# Nanobody mutations at the interface with RsfS

The target was ribosomal silencing factor RsfS from Gammaproteobacteria.

Target sequence: MSDITTLTSAVSPLAATQLSTEQLRDLVIDAMEDLKAQDISVLDVRAISDVTDIMIIASGASNRQVAAIANNVVEKAKAQGQQPVGTEGENNSEWVLVDLGDVIAHVMQPEVRAFYQLEKLWETAPEQVVNELASR

Starting nanobody, numbered sequentially along the chain: QVQLQESGGGLVQPGGSLRLSCAASGFTFSDYAMSWVRQAPGEGREWVSSILPIAGLTFYAKSVKGRFTIARDNVKNTLYLLMDSLKSDDTAVYYCAKFEPPNDDDPFSWGQGTQVTVSS

The predicted pose of the binder on its target:
């Protein structure tokens, strides 16, 4: 009874078609936490991406947990009237991507996440390299 | 075994355009994130752009966003960088880079680079 009131008030008054970036961010984090995703990392990528604002990366310990977390993100978004643009990676569920437009969620097994190091692709770029060279 | 060969560099006027290519072999190209990195004279290497193996998701350094476009052709095993509205600050050697799994050695495989010179 009490949990229905919270969800209803969040969905009904705001219309089903346009969640803000921040509302989408919070929705994805909540969906990931619901299924105990590990190491949730939220990255503001507006400065480096032409296609999205926020990238959220989280880990699931197994294929089943990765798939379940990703599906929960999809279902929670749909329940708020946000139709996902798409999903990829469901086949083996080592890395599943859910594209919600302004927010893209990545759910990955820890070893796959450590292999690709998505958080570091742009973090290990110019400022860190320049700082290590100490001349800039 | 990994081989990356950049091409397409050259001399261009400010405001001009170039397309860089990187022919890749020795690995399953479609499985890896690929990057362009550049190095101007007397400076460290600067990340330019990356493209992921999933969804073709792309990212750009602030200095090039809106002017450069990264693309990949997984059939031809080729990475591209389309450079528009070039400025003198874009003068550098441009490297194609493959992200390697974490290990004790170099985390990236690099090509030999292609020179881009933007001069008025």
């Amino acid at each position: 009874m009490s949990d229905i009131t919270t969800l209803t008030s969040a969905v009904s008054p705001l219309a089903a078609t346009q969640l803000s970036t921040e509302q989408l961010r919070d929705l994805v984090i909540d969906a990931m936490e619901d299924l105990k995703a590990q190491d949730i990392s939220v990255l503001d990528v507006r400065a480096i991406s032409d296609v999205t604002d926020i990238m959220i990366i989280a880990s699931g310990a197994s294929n089943r947990q990765v798939a379940a977390i990703a599906n929960n993100v999809v279902e929670k978004a749909k329940a708020q009237g946000q139709q996902p643009v798409g999903t990829e990676g469901e086949n083996n569920s080592e890395w599943v991507l859910v594209d919600l437009g302004d927010v893209i969620a990545h759910v990955m097994q820890p070893e796959v996440r450590a292999f690709y190091q998505l958080e570091k692709l742009w973090e290990t770029a110019p400022e860190q390299v320049v700082n290590e060279l100490a001349s800039r | 075994q990994v081989q990356l060969q950049e091409s397409g560099g050259g001399l261009v006027q400010p405001g001009g355009s170039l397309r860089l290519s990187c022919a890749a072999s020795g690995f399953t190209f479609s499985d890896y994130a690929m990057s362009w990195v550049r190095q101007a004279p007397g400076e460290g290497r600067e990340w330019v752009s990356s493209i992921l193996p999933i969804a073709g998701l792309t990212f750009y350094a602030k200095s090039v966003k809106g002017r450069f476009t990264i693309a990949r052709d997984n059939v031809k095993n080729t990475l591209y960088l389309l450079m528009d509205s070039l400025k003198s600050d874009d003068t550098a050697v441009y490297y194609c880079a493959k992200f390697e799994p974490p290990n004790d050695d170099d985390p990236f495989s690099w090509g030999q680079g292609t020179q881009v010179t933007v001069s008025s």

Every structure and effect described here was computed, and none was measured.

## CDR1 and CDR2

The first candidate combined D to T at position 31 with S to D at position 50 and was predicted to bind worse than the start. Originally, the binder's D31 made a backbone hydrogen bond to target Y116, and its S50 grazed target L121. The mutant could not be placed reliably. A charge beside leucine may have been costly, but neither mutation was tested alone.

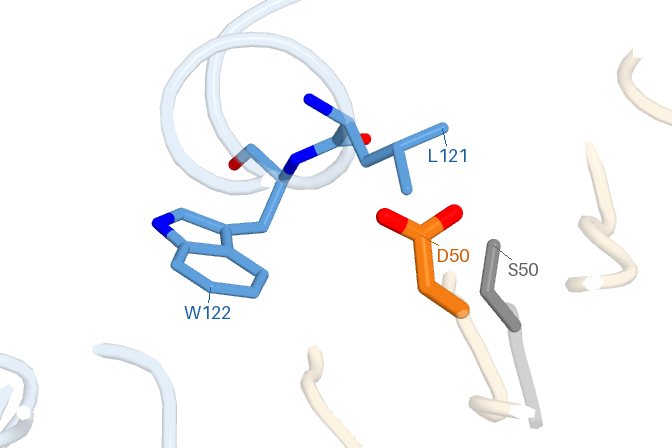
S to D at position 50 near target L121 and W122, with the old side chain gray, the new one orange and target residues blue. These views use one predicted model apiece and draw its polar contacts as dashes; only those that persist from model to model count as bonds in the text.

Pairing I to V at position 54 with A to L at position 55 was expected to reduce affinity. In the start, I54 lay against target strand residues E88, W95 and L97, while A55 touched L97 and made a backbone hydrogen bond to E88. Without a trustworthy model of the new complex, the cause remained unclear, and the start was retained.

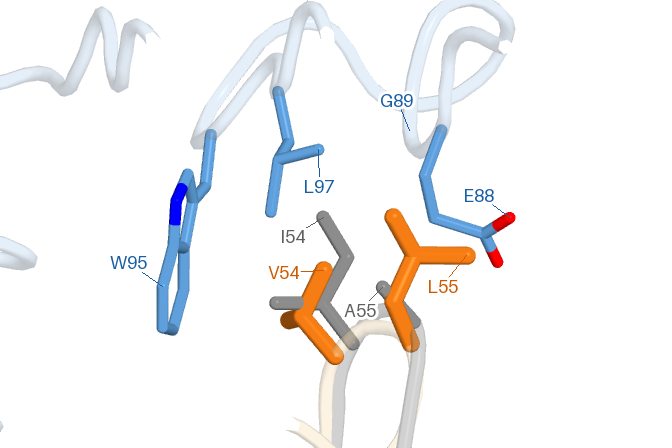
I to V at position 54 and A to L at position 55, with target E88, W95 and L97.

## CDR3 and the target's helical patch

For F to W at position 108, the predicted effect was positive. The phenylalanine had no consistent contact with the target, and the larger tryptophan only brushed target T124, which hardly explained the gain. This candidate became the best design so far.

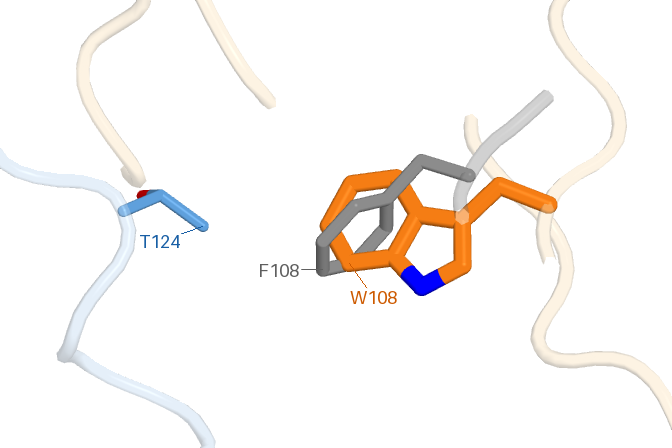
F to W at position 108, beside target T124.

With F to W at position 99 added, the nanobody was predicted to bind better. F99 had rested on target F115. W99 hydrogen-bonded to that residue's backbone and packed against target Y116, Q117, K120 and L121. Tryptophan offers a broader ring and an NH donor that phenylalanine lacks, and both probably suited this patch. The mutation was kept.

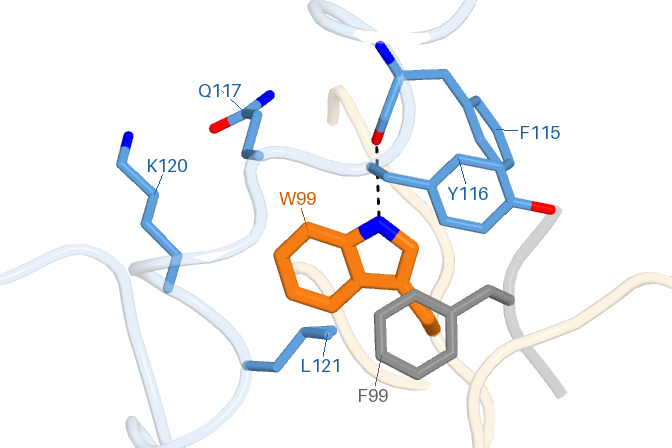
F to W at position 99, among target F115, Y116, Q117, K120 and L121.

## Nonpolar contacts of CDR1 and CDR2

Changing F to L at position 59 was expected to reduce affinity sharply. F59 sat against target I48, S49, M55 and W122, and leucine kept these contacts except for M55. The smaller, branched side chain probably filled this largely nonpolar site less well than a flat ring, and F59 stayed.

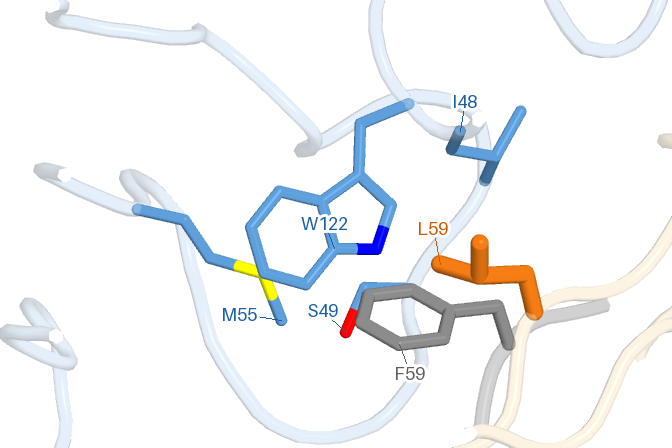
F to L at position 59, with target I48, S49, M55 and W122.

A candidate carrying D to T at position 31 and A to I at position 33 was predicted to bind better. T31 preserved the backbone hydrogen bond to target Y116. Where A33 had touched only target L121, I33 also reached Y116, although the binder's W99 stopped packing on target Y116 and Q117, and its P101 left target F115. Added nonpolar bulk at position 33 may have helped, but the two effects were not separated. Both mutations were carried forward.

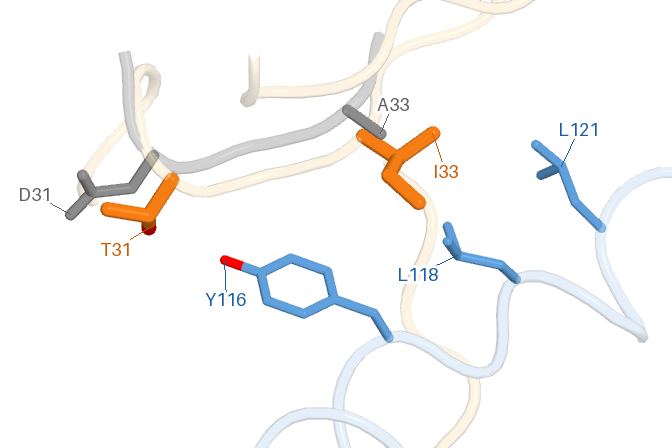
A to I at position 33 and D to T at position 31, near target Y116, L118 and L121.

The predicted effect of I to F at position 54 was strongly negative. Isoleucine had fitted against target E88, W95 and L97, whereas phenylalanine met only E88 and W95 in this model. A rigid ring may have been the wrong shape for this strand surface.

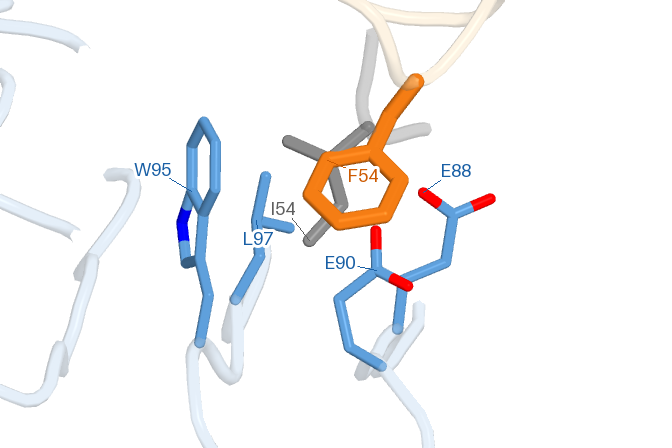
I to F at position 54, with target E88, E90, W95 and L97.

After A to S at position 55, the nanobody was predicted to bind far worse. Serine touched target E88 but lost alanine's backbone hydrogen bond to it and the packing on target L97. The binder also shifted, separating its I54 from target E88 and L97 and its L52 from target L118. A hydroxyl so close to the backbone may have unsettled the loop.

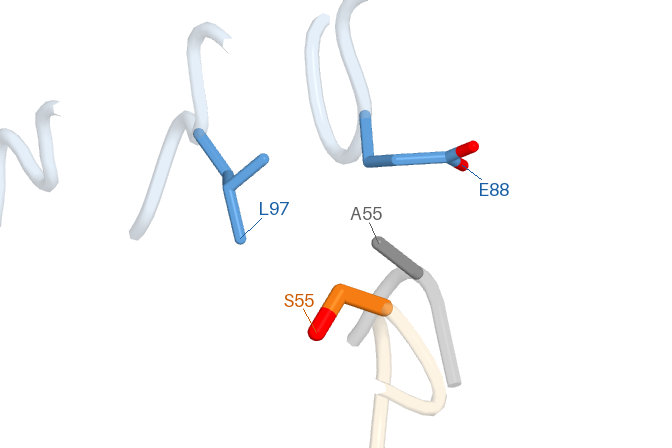
A to S at position 55, beside target E88 and L97.

## Prolines in CDR3 and CDR2

Mutating P to L at position 107 was expected to reduce affinity. Proline had only skimmed target T124, while leucine packed on target Q128 and the binder's W110 gained contact with target V129. These added contacts did not explain the result. Proline restricts the backbone, so it may have helped hold CDR3 in shape.

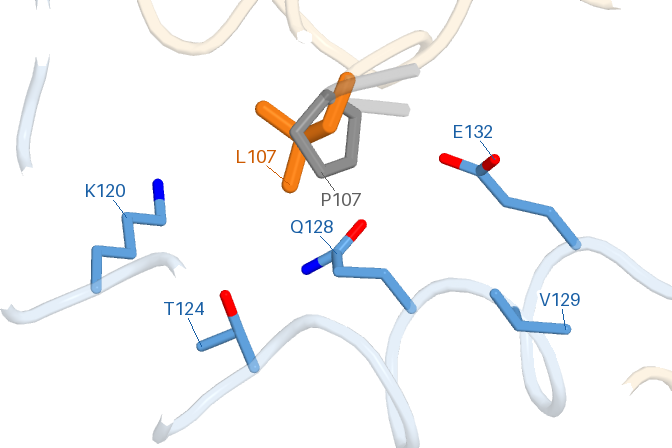
P to L at position 107, with target T124, Q128 and V129 among the residues drawn.

The candidate with P to M at position 53 was predicted to bind much worse. Both side chains lay on target W95 and Y116, but with methionine the binder moved, bringing its R45 against target A134 and its K65 into a salt bridge with target D50. The compact proline ring probably mattered more for seating CDR2 than these new contacts did. Both prolines were retained.

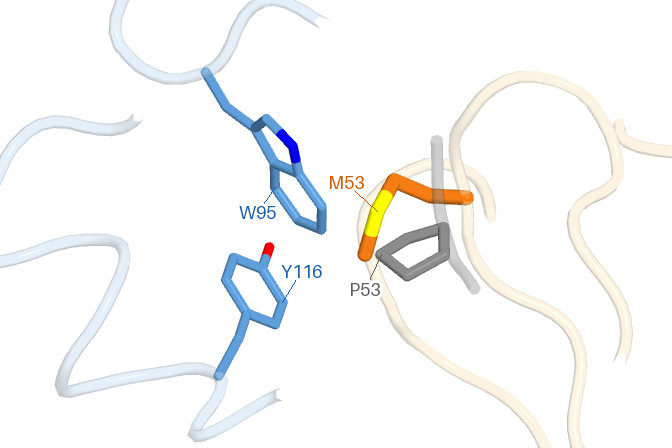
P to M at position 53, beside target W95 and Y116.

## Large side chains in CDR2 and CDR3

For F to M at position 59, the predicted effect was negative. Methionine preserved the contacts with target I48, S49, M55 and W122 but missed V45, which phenylalanine reached in this comparison. The binder's A55 also traded its backbone hydrogen bond to target E88 for simple packing. Together with the leucine result, this suggested that the site preferred an aromatic ring to other nonpolar shapes.

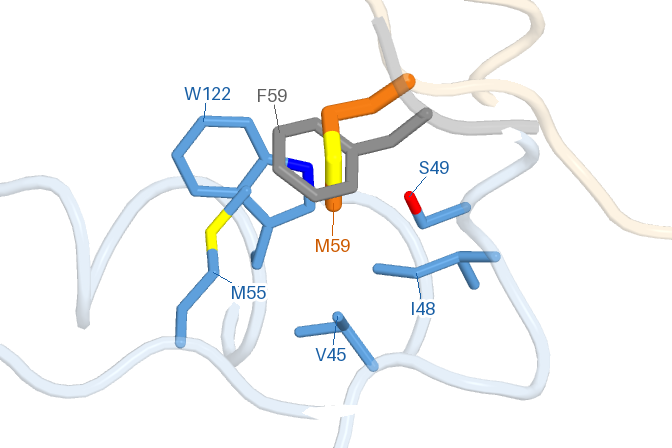
F to M at position 59, with target V45, I48, S49, M55 and W122.

Combining I to F at position 54 with W to L at position 99 was expected to reduce affinity greatly. Beforehand, I54 covered target E88, W95 and L97, while W99 hydrogen-bonded to the backbone of target Y116 and lay against K120, L121 and T124. No dependable placement emerged for the mutant. Leucine's side chain cannot make that bond, but F54 had already fared badly alone, so the share due to L99 was unknown.

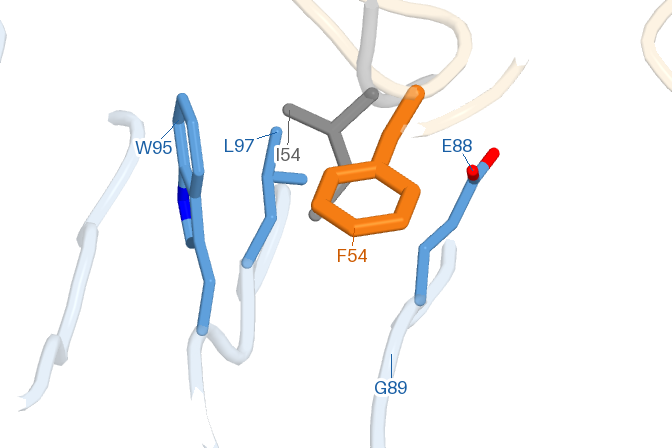
I to F at position 54, one mutation of the pair, with target E88, G89, W95 and L97.

With W to Y at position 108, the design was predicted to bind better. Tryptophan had by now settled against target L121, which tyrosine only grazed, and the binder's F59 lost contact with target V45. The contacts therefore offered no explanation for the gain. Y108 became part of the best design so far.

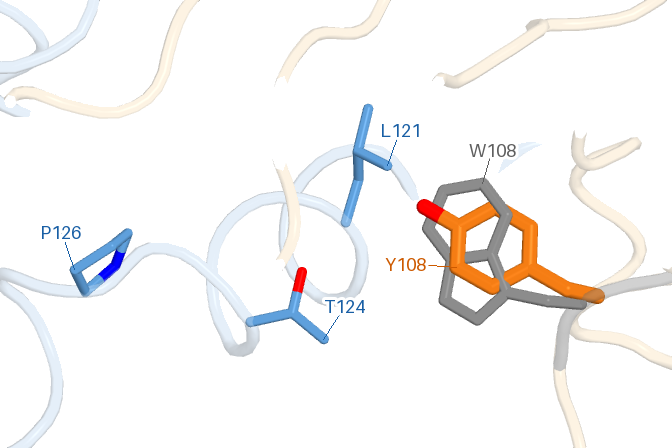
W to Y at position 108, near target L121, T124 and P126.

On this new background, I to F at position 54 had a strongly negative predicted effect. This time phenylalanine kept isoleucine's contacts with target E88, W95 and L97 and added G89. However, the binder's L52 left target L118, and its A55 merely packed on target E88 instead of hydrogen-bonding to it. The ring apparently could not be accommodated without giving up an interaction somewhere in CDR2.

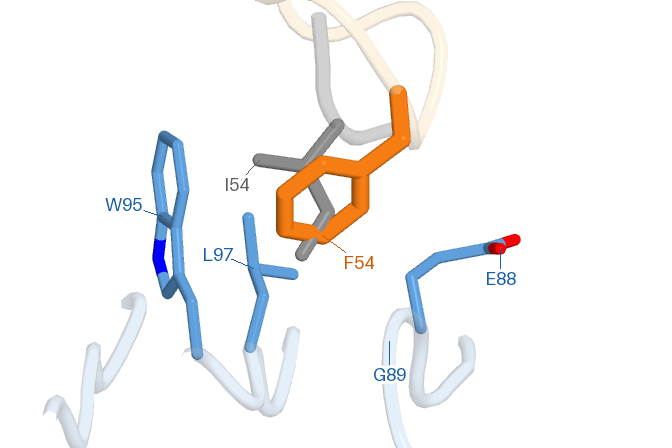
I to F at position 54 in the Y108 design, with target E88, G89, W95 and L97.

The reversal of W to F at position 99 was predicted to make binding far worse. Tryptophan had hydrogen-bonded to the backbone of target Y116 and packed on K120 and L121, whereas phenylalanine scarcely reached Y116. A new contact between the binder's L57 and target M55 evidently did not compensate. This supported the earlier inference about tryptophan's size and NH group, and W99 stayed.

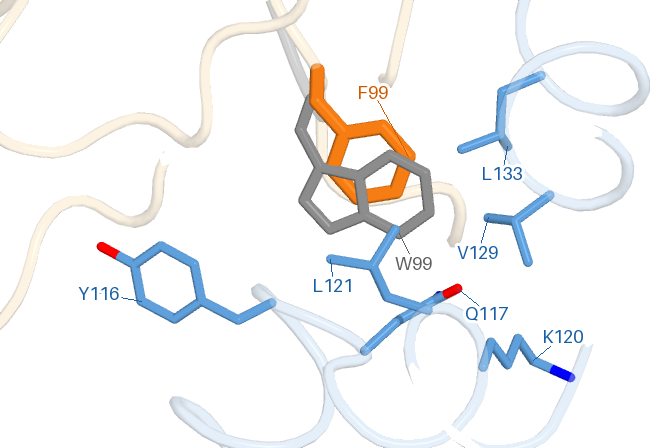
W to F at position 99, with target residues including Y116, Q117, K120 and L121.

## CDR2 and the target's strands

Together, T to N at position 31 and L to Y at position 52 were expected to reduce affinity. N31 kept the backbone hydrogen bond to target Y116. Y52 retained leucine's contacts with target W95 and L118, added L97, H106 and W122, and hydrogen-bonded to the latter two. The binder shifted, gaining contact from F59 to target I104 and a backbone hydrogen bond from Y60 to target S49. Meanwhile its S50 left target L121, its I54 left target E88, and its A55 exchanged the E88 hydrogen bond for packing. That displacement may have outweighed the gains, though neither mutation was isolated.

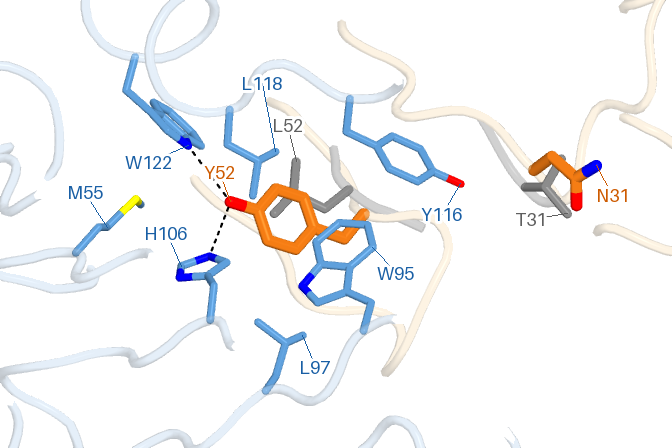
L to Y at position 52 and T to N at position 31, with target W95, H106, Y116, L118 and W122.

A candidate with L to A at position 57 was predicted to bind much worse. Leucine had rested on target I104, while alanine made only glancing contact with target L97. As the binder moved, its S50 and L52 parted from target L121 and L118, respectively, and A55 lost the hydrogen bond to target E88. Leucine's nonpolar bulk probably braced the loop, and it was retained.

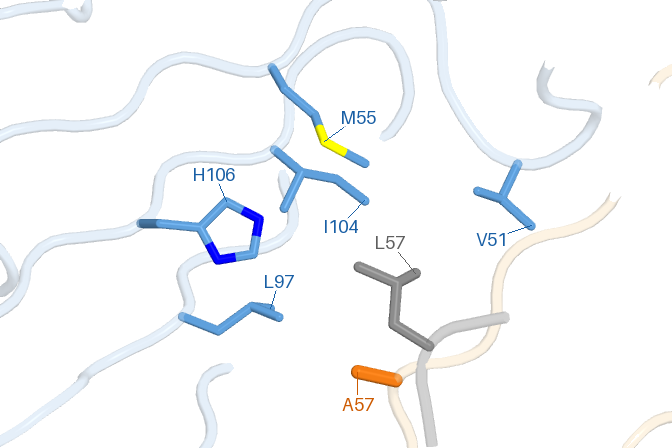
L to A at position 57, near target V51, M55, L97, I104 and H106.

Changing A to Y at position 55 was expected to enhance affinity. Tyrosine preserved alanine's packing on target L97 and the backbone hydrogen bond to E88. It also reached target G86 and D99 and hydrogen-bonded to D99, while the binder's K65 gained contact with target I48. Unlike serine, tyrosine could plausibly cover the strand surface while carrying its hydroxyl out to an acceptor. The mutation was kept.

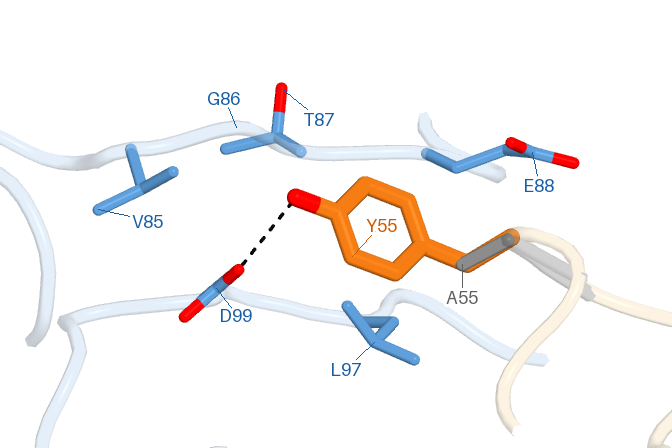
A to Y at position 55, with target G86, E88, L97 and D99.

## The whole interface

The best design overall carried T31, I33, Y55, W99 and Y108. It was predicted to bind far better than the start, and its interface was modelled with confidence.

Final sequence: QVQLQESGGGLVQPGGSLRLSCAASGFTFSTYIMSWVRQAPGEGREWVSSILPIYGLTFYAKSVKGRFTIARDNVKNTLYLLMDSLKSDDTAVYYCAKWEPPNDDDPYSWGQGTQVTVSS

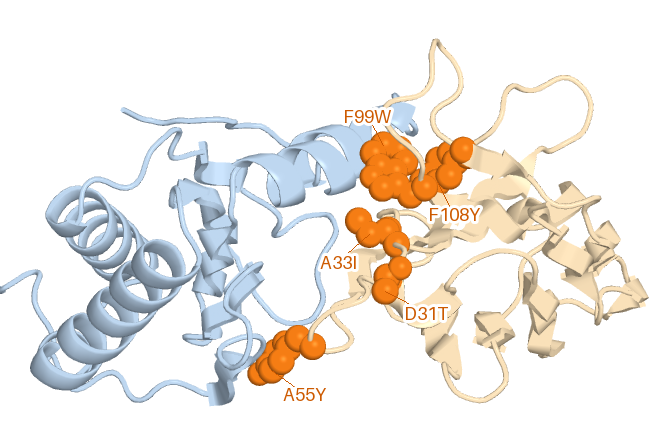
The final complex, with the target pale blue, the binder pale orange and side chains that differ from the start as orange spheres.

Against the target's strands and neighbouring loop, the predictions favored a closely fitted CDR2: proline at position 53, isoleucine at 54, tyrosine at 55, leucine at 57, phenylalanine at 59 and, less certainly, leucine at 52. The binder's framework residues Y60 and K65, never varied, added hydrogen bonds to the backbone of that target loop.

At the helical patch around target Y116 and L121, they favored tryptophan at binder position 99, able both to pack and to donate a hydrogen bond, along with T31 and I33 as a pair. Tyrosine was preferred at position 108 for reasons the contacts did not reveal.

The predictions argued against replacing the binder's prolines at 53 and 107, trimming L57, removing the ring at 59, or placing phenylalanine at 54 or serine at 55. Extra contacts were not enough when the binder shifted or lost the backbone hydrogen bond between its position 55 and target E88.